# Substitutions in an antibody against a KTSC domain-containing protein

The target is a bacterial KTSC domain-containing protein: MKKYRNLGGGSNVAAYEITADAITIKFIDGTVHTYDAKKPGAAHVAQMKVMALAGKGLFDYIKRYVKSNHAK

The starting antibody Fv, with heavy (HC) and light (LC) chains each numbered sequentially: VH: QVQLVQSGAEVKKPGASVKVSCKASGYIFDSHFLHWVRQAPGQRLEWMGWIIIDLDVLRYSQKFQDRVTITRDTSTTTAYMELSSLRSEDTAVYYCALDNDGGGGGYFDIWGQGTMVTVSS VL: DIVMTQSPDSLAVSLGERATINCKSSQSLYSFESKKDLLAWYQQKPGQPPNLLIYWASTRYSGVPDRFSGSGSGTDFTLTISSLQAEDVAVYYCHQDNGLPSTFGGGTKVEIK

Predicted complex (target, then binder):
Amino acid sequence: MKKYRNLGGGSNVAAYEITADAITIKFIDGTVHTYDAKKPGAAHVAQMKVMALAGKGLFDYIKRYVKSNHAK
Amino acid sequence: QVQLVQSGAEVKKPGASVKVSCKASGYIFDSHFLHWVRQAPGQRLEWMGWIIIDLDVLRYSQKFQDRVTITRDTSTTTAYMELSSLRSEDTAVYYCALDNDGGGGGYFDIWGQGTMVTVSS
Amino acid sequence: DIVMTQSPDSLAVSLGERATINCKSSQSLYSFESKKDLLAWYQQKPGQPPNLLIYWASTRYSGVPDRFSGSGSGTDFTLTISSLQAEDVAVYYCHQDNGLPSTFGGGTKVEIK
């Protein structure tokens, strides 16, 4: 997994891994979730990939728009 | 200390395109977000998109995504904003601005001088 | 989109008196990632780009005079100029960078009474 840069300084996201159809996120509490085209959907996954690469906004996006809607 | 220097004023006809450059002098980190913001005469500022020059990661405003293209040249630390299918309501000053890195962001502390684009027939 | 509403649209204040500008957002500006309200205030004079005054609702940017202060949280924010000077005649904008797209208030023109 790649380390999330956490430019905001207070994110609960620690690391991520991007694949063609999904993003897997490791949180600071050790939990791991995979987000894909079924849950939460391809449009959300595309946004999450941009924010992961940018290093800010990913946790805010999850908190507001994705919540617990993950594949596993 | 970073400075942003933009290309000069443009006069365009409806239906044309305009490409505005924004050259950063000084050191730019891969945590710097370069934003494009416009302001029509007497109107509020309107955000168009951002790019991280070193990572080529970008985001467009939904309003502009069909007509705007943001690109970069890392060798000159320059960003470009091209707006196509120009209309008279696209007459505005176009700014580039930097989002401050590392400290949490959310504010634009360095601004280019602005580029006036006039669209008239 | 997060709507930013400023009041008043214009304000006339005597030299040395207090100017107060309000900004309301249609959604909370609190970022869970940064633990800050992502609200900034800018000053703009004719023919110039905006100049940053305040960020994170209340943090004064480097070099900004002490008479400028910001307050508020969540959805309600205030810019205060404690003792208006002649050079403070400008349009003031609030700005949020918590939601996509980033959005600006309509501006408040401050003039000498």
């Amino acid at each position: 997994m790649k380390k999330y840069r956490n430019l905001g300084g207070g994110s609960n996201v620690a690391a991520y891994e991007i694949t063609a159809d999904a993003i897997t996120i490791k949180f600071i509490d050790g939990t791991v979730h995979t987000y894909d085209a079924k849950k939460p959907g391809a449009a959300h996954v595309a946004q999450m990939k941009v924010m992961a690469l940018a290093g800010k906004g990913l946790f805010d996006y999850i908190k507001r728009y994705v919540k617990s809607n993950h594949a596993k | 200390q970073v400075q942003l220097v933009q290309s000069g004023a443009e006069v365009k006809k409806p239906g044309a395109s305009v490409k505005v450059s924004c050259k950063a002098s000084g050191y730019i980190f891969d945590s710097h977000f370069l934003h494009w913001v416009r302001q029509a005469p007497g109107q509020r500022l309107e955000w168009m998109g951002w790019i991280i020059i070193d990572l080529d990661v970008l985001r467009y405003s939904q309003k502009f995504q069909d007509r705007v293209t943001i690109t970069r040249d890392t060798s000159t630390t320059t960003a470009y904003m091209e707006l196509s299918s120009l209309r008279s309501e696209d007459t505005a000053v176009y700014y580039c601005a930097l989002d401050n890195d590392g400290g949490g962001g959310g504010y634009f502390d360095i601004w280019g001088q602005g580029t006036m684009v006039t669209v008239s027939s | 989109d997060i709507v930013m509403t400023q009041s008043p649209d214009s304000l006339a204040v005597s030299l040395g008196e207090r100017a107060t500008i309000n900004c309301k957002s249609s959604q909370s500006l609190y970022s869970f990632e940064s633990k800050k309200d992502l609200l900034a205030w800018y000053q703009q004079k004719p023919g110039q780009p905006p100049n940053l005054l305040i960020y994170w609702a209340s943090t004064r940017y480097s070099g900004v005079p002490d008479r400028f202060s910001g307050s508020g949280s969540g959805t309600d924010f205030t810019l205060t100029i404690s003792s208006l000077q002649a050079e403070d005649v400008a349009v003031y904008y609030c700005h949020q960078d918590n939601g996509l797209p980033s959005t600006f208030g309509g501006g408040t023109k401050v003039e000498i009474k």

All structures and binding effects here are computed predictions, not measurements.

1. Problem: HC G103 grazes target L7, while LC E33 hydrogen-bonds to target Y4, S11 and the backbone of G57, L58 and F59. Will the target be bound less tightly after HC G103H and LC E33Q? Solution: Yes, far less tightly, by prediction, and no reliable pose emerges. Glutamine may be a poor substitute for a carboxylate facing backbone amides, though the histidine could also be responsible.

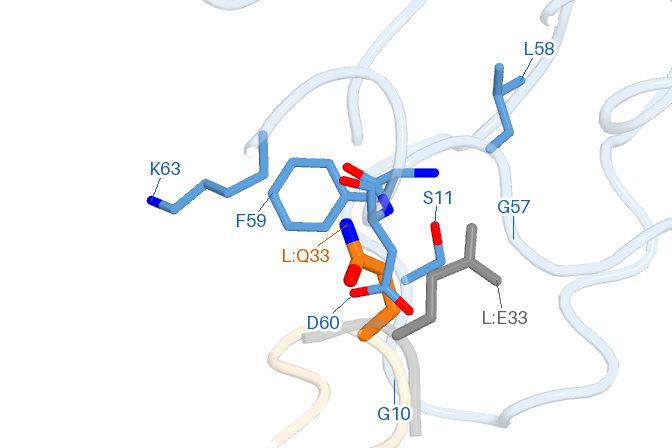
LC E33Q overlaid on the parent's pose near target S11 and G57 to D60, with the old side chain gray, the new one orange and target residues blue. Throughout, dashed lines are the polar contacts of just the one model drawn; a bond that most other predictions lack is treated as absent in the text.

2. Problem: HC D56 has no stable contact, and LC F32 rests against target F59 and K63. Do HC D56N and LC F32W raise, lower or preserve binding? Solution: They raise predicted binding, and this design becomes the parent. The tryptophan keeps the same partners, the asparagine stays unengaged, and new hydrogen bonds reach target R64 and Y65. A larger ring plausibly covers this patch better, but either substitution could contribute.

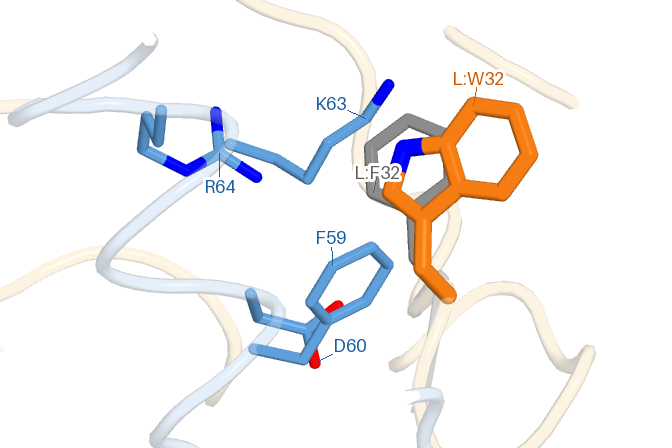
LC F32W beside target F59, D60, K63 and R64.

3. Problem: HC D30 forms a salt bridge with target R5, and HC G106 brushes target K56. Would you keep or drop HC D30G with HC G106R? Solution: Drop it; modelled binding suffers. The salt bridge disappears, and the arginine lies against target K56. Losing an attraction and pairing two positive charges probably both cost something.

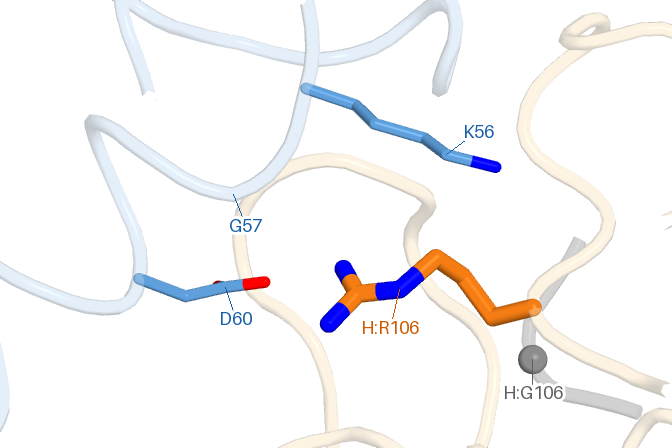
HC G106R with target K56, G57 and D60.

4. Problem: HC W50 touches target V50 and A54, while HC R59 hydrogen-bonds to target Q47 and touches V50 and M51. Is HC W50K with HC R59Q an upgrade? Solution: No, more of a predicted sidegrade, so the parent stays. The lysine makes no lasting contact, but the glutamine retains the bond to target Q47. New backbone hydrogen bonds involving target K56 may offset the lost packing.

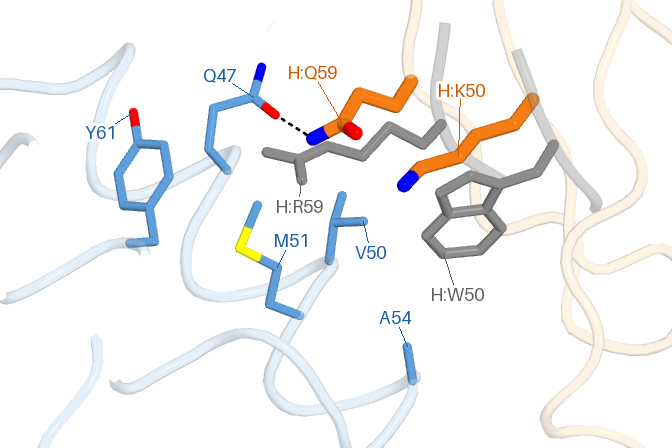
HC W50K and HC R59Q near target Q47, V50, M51 and A54.

5. Problem: HC L55 lightly contacts target R5 and L53, and HC L58 just reaches target V50. Would HC L55V and HC L58T hurt binding? Solution: Yes, they are predicted to hurt badly. The valine keeps its faint contacts and the threonine has none, which hardly explains the drop. The effect may be indirect, since HC D30 loses its bonds to target R5.

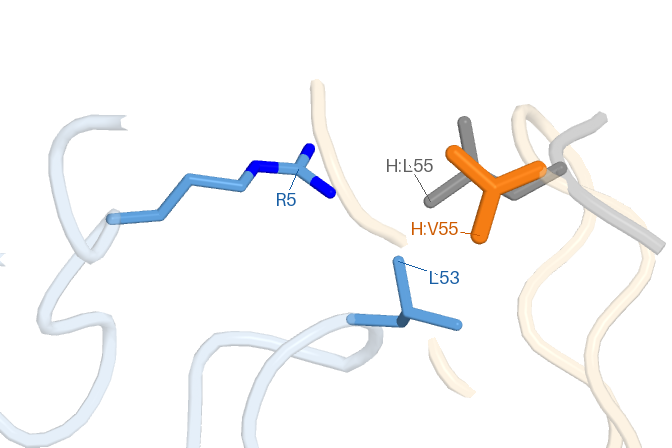
HC L55V with target R5 and L53.

6. Problem: LC G99 skims target R64 and Y65, and LC L100 has a backbone hydrogen bond to that tyrosine. If we make LC G99N and LC L100I, do we lose affinity? Solution: Yes, computed affinity falls. The asparagine bonds to both target residues, but the isoleucine disengages, and LC Q27 and S28 lose their bonds to target R64. The new bonds seem to come at the expense of existing ones.

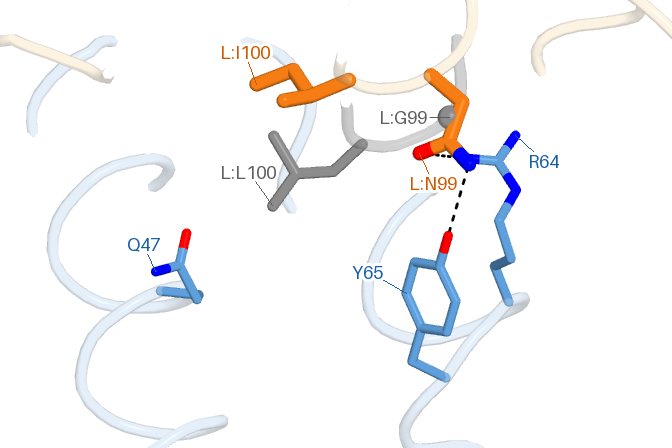
LC G99N and LC L100I beside target Q47, R64 and Y65.

7. Problem: HC N56 makes no regular contact, while LC W32 lies against target F59 and K63. Will binding be looser after HC N56D and LC W32S? Solution: Yes, it is predicted to be far looser, with no dependable pose. HC N56D merely restores the starting residue, leaving the serine as the only difference from the starting design. That suggests this patch needs a large side chain such as an aromatic ring.

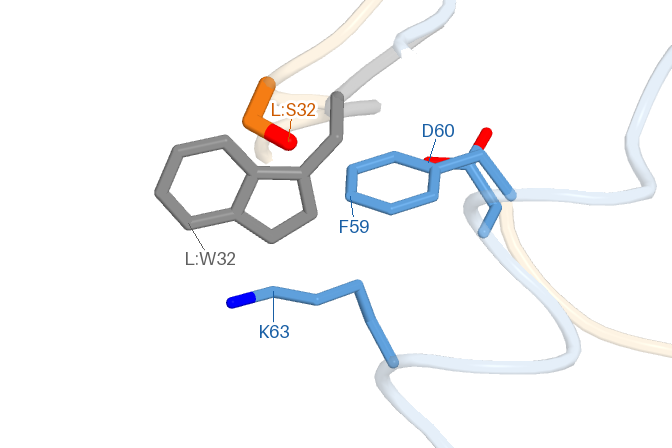
LC W32S overlaid on the parent's pose near target F59, D60 and K63.

8. Problem: HC D101 only grazes target K56, and LC L100 has its backbone bond to target Y65. Do HC D101E and LC L100V raise, lower or preserve binding? Solution: They preserve it in the model, and the parent is unchanged. The longer glutamate forms a salt bridge with target K56 and touches L7, while the valine loses the backbone bond. Gain and loss may cancel.

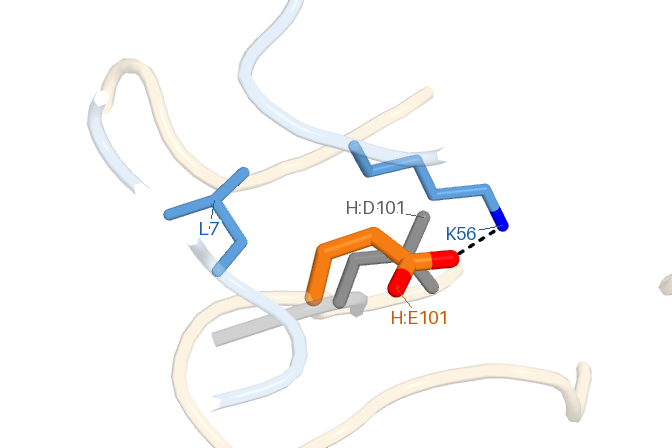
HC D101E with target L7 and K56.

9. Problem: LC S34 sits against target G8. Would you keep or drop LC S34Y? Solution: Keep it; predicted binding improves, making this the parent. The tyrosine still touches target G8, and two backbone hydrogen bonds vanish elsewhere, so the contacts alone don't explain the gain. Perhaps a broad ring covers this glycine-rich loop better than serine can.

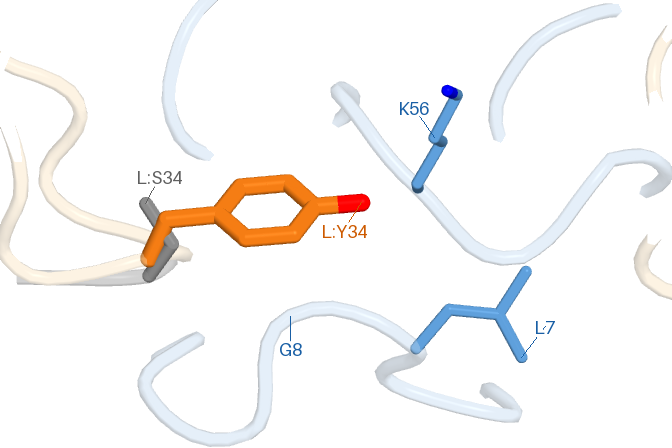
LC S34Y beside target L7, G8 and K56.

10. Problem: HC F33 nestles among target L7, A54 and K56, and in this parent HC D101 forms a salt bridge with that lysine. Is HC F33W with HC D101E an upgrade? Solution: No, a predicted downgrade. The tryptophan keeps the same partners, but the glutamate loses contact and HC D30 releases target R5. Since glutamate reached target K56 in design 8, the bulkier ring may be shifting the neighboring loops.

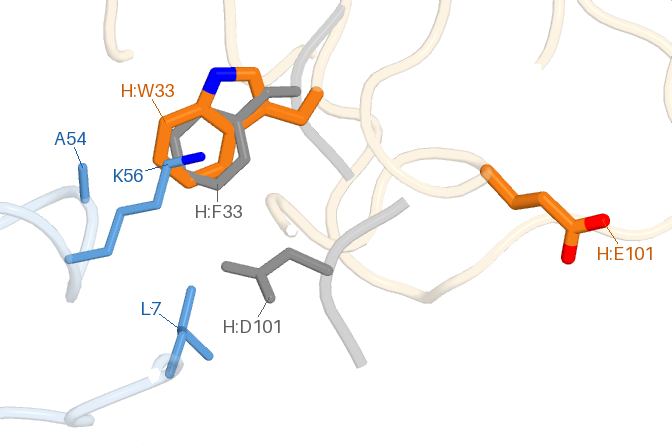
HC F33W and HC D101E near target L7, A54 and K56.

11. Problem: LC S31 hydrogen-bonds to target D60, and LC G99 brushes target Y65. Would LC S31Q and LC G99M hurt how the antibody sticks? Solution: Yes, they are expected to hurt severely, and the complex cannot be placed with confidence. Glutamine may not reproduce serine's short hydrogen bond, or the other loop may need glycine's flexibility.

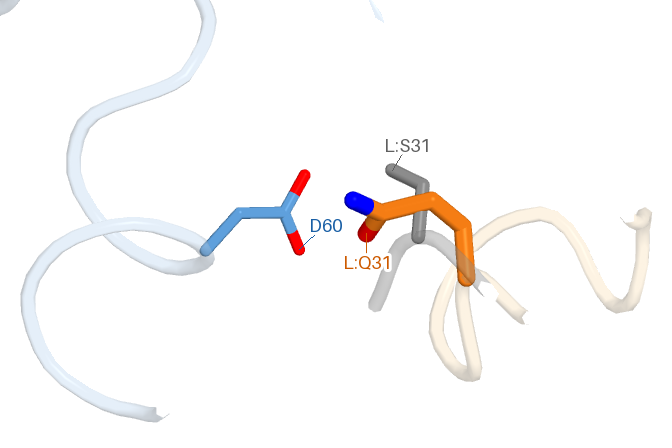
LC S31Q overlaid on the parent's pose near target D60.

12. Problem: HC F33 contacts target L7, A54 and K56, and LC S31 bonds to target D60. If we make HC F33L and LC S31D, do we lose affinity? Solution: Yes, predicted affinity falls sharply, leaving no trustworthy pose. Aspartate would probably repel target D60, and leucine gives up a flat packing surface, but the two effects cannot be separated.

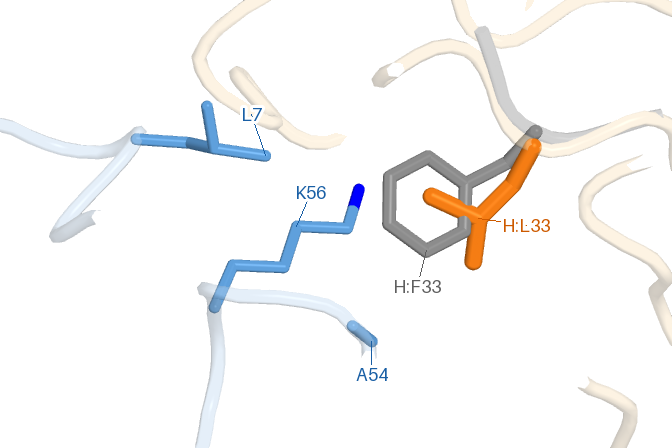
HC F33L overlaid on the parent's pose near target L7, A54 and K56.

13. Problem: LC Y34 rests on target G8. Will the target be bound less tightly after LC Y34T? Solution: Yes, less tightly in the prediction. Threonine still reaches that glycine, while HC R59 loses contact with target V50. Like serine, threonine offers a hydroxyl without a ring, so tyrosine's advantage likely comes from its larger surface.

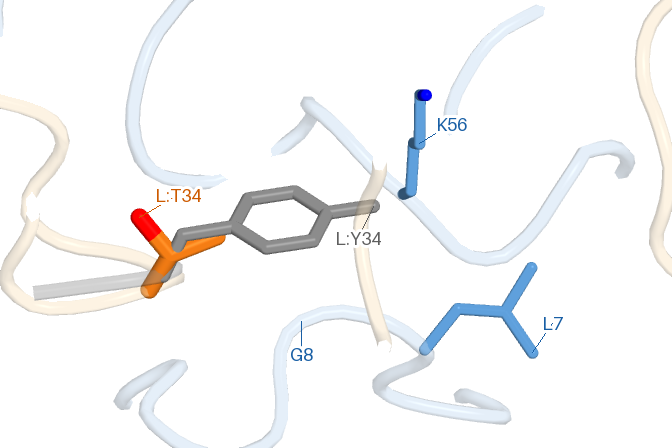
LC Y34T with target L7, G8 and K56.

14. Problem: Neither HC D54 nor LC P101 consistently touches the target. Do HC D54K and LC P101S raise, lower or preserve binding? Solution: They raise computed binding, and both are carried forward. Neither new residue makes a stable contact. Elsewhere, the light chain gains contacts with target R64 and Y65, while the heavy chain loses some, including the HC D101 salt bridge. The cause is unclear, though the antibody may settle differently.

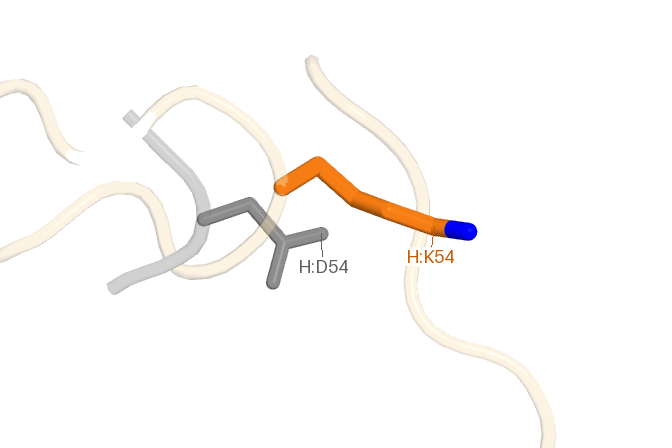
HC D54K, with no target residue near enough to draw.

15. Problem: LC S31 bonds to target D60, and LC L100 now sits among target Q47, V50, M51 and Y61. Would you keep or drop LC S31Y with LC L100I? Solution: Drop it; binding is predicted to suffer. The tyrosine lies against target D60 and R64 without the hydrogen bond, and the isoleucine trades target V50 and M51 for Y65. Either the missing bond or a poorer hydrophobic fit could be responsible.

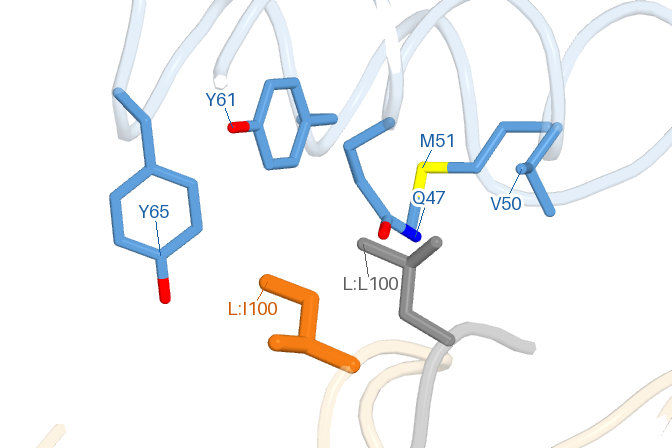
LC L100I among target Q47, V50, M51, Y61 and Y65.

The best overall is design 14, which carries HC D54K, HC D56N, LC F32W, LC S34Y and LC P101S and is predicted to bind far better than the start: VH: QVQLVQSGAEVKKPGASVKVSCKASGYIFDSHFLHWVRQAPGQRLEWMGWIIIKLNVLRYSQKFQDRVTITRDTSTTTAYMELSSLRSEDTAVYYCALDNDGGGGGYFDIWGQGTMVTVSS VL: DIVMTQSPDSLAVSLGERATINCKSSQSLYSWEYKKDLLAWYQQKPGQPPNLLIYWASTRYSGVPDRFSGSGSGTDFTLTISSLQAEDVAVYYCHQDNGLSSTFGGGTKVEIK

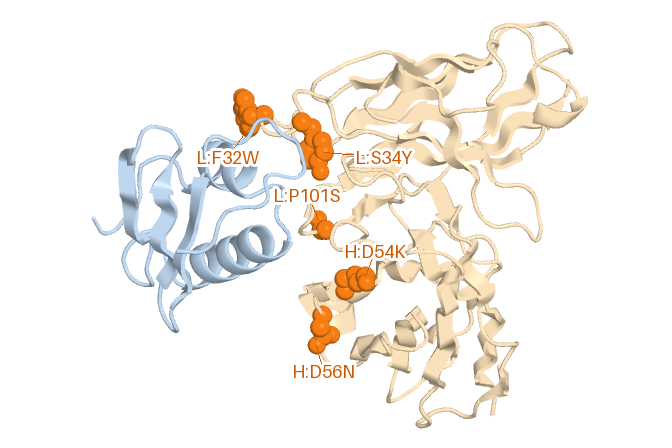
The final complex, with the target pale blue, the binder pale orange and the substituted side chains as orange spheres.

What does this target want? In the confidently modelled final complex, the first light-chain binding loop carries much of the interface. The predictions favor a serine at LC 31 to bond with target D60, and a large aromatic at LC 32 against target F59 and K63. They also favor glutamate at LC 33, facing target Y4, S11 and the G57 to F59 backbone. Tyrosine at LC 34, which ends up covering target L7, G8 and K56, has the cleanest support, because it was tested alone.

Elsewhere, they favor an acid at HC 30 for target R5, phenylalanine at HC 33 for target L7, A54 and K56, and leucine at LC 100 for the patch around target V50 and M51. HC W50 and R59 touch the target but tolerated replacement together.

The predictions argue against shrinking the light-chain aromatics. With less certainty, since these substitutions came in pairs, they also disfavor replacing LC S31, E33 or G99, altering HC L55 and L58, and placing a positive charge beside target K56.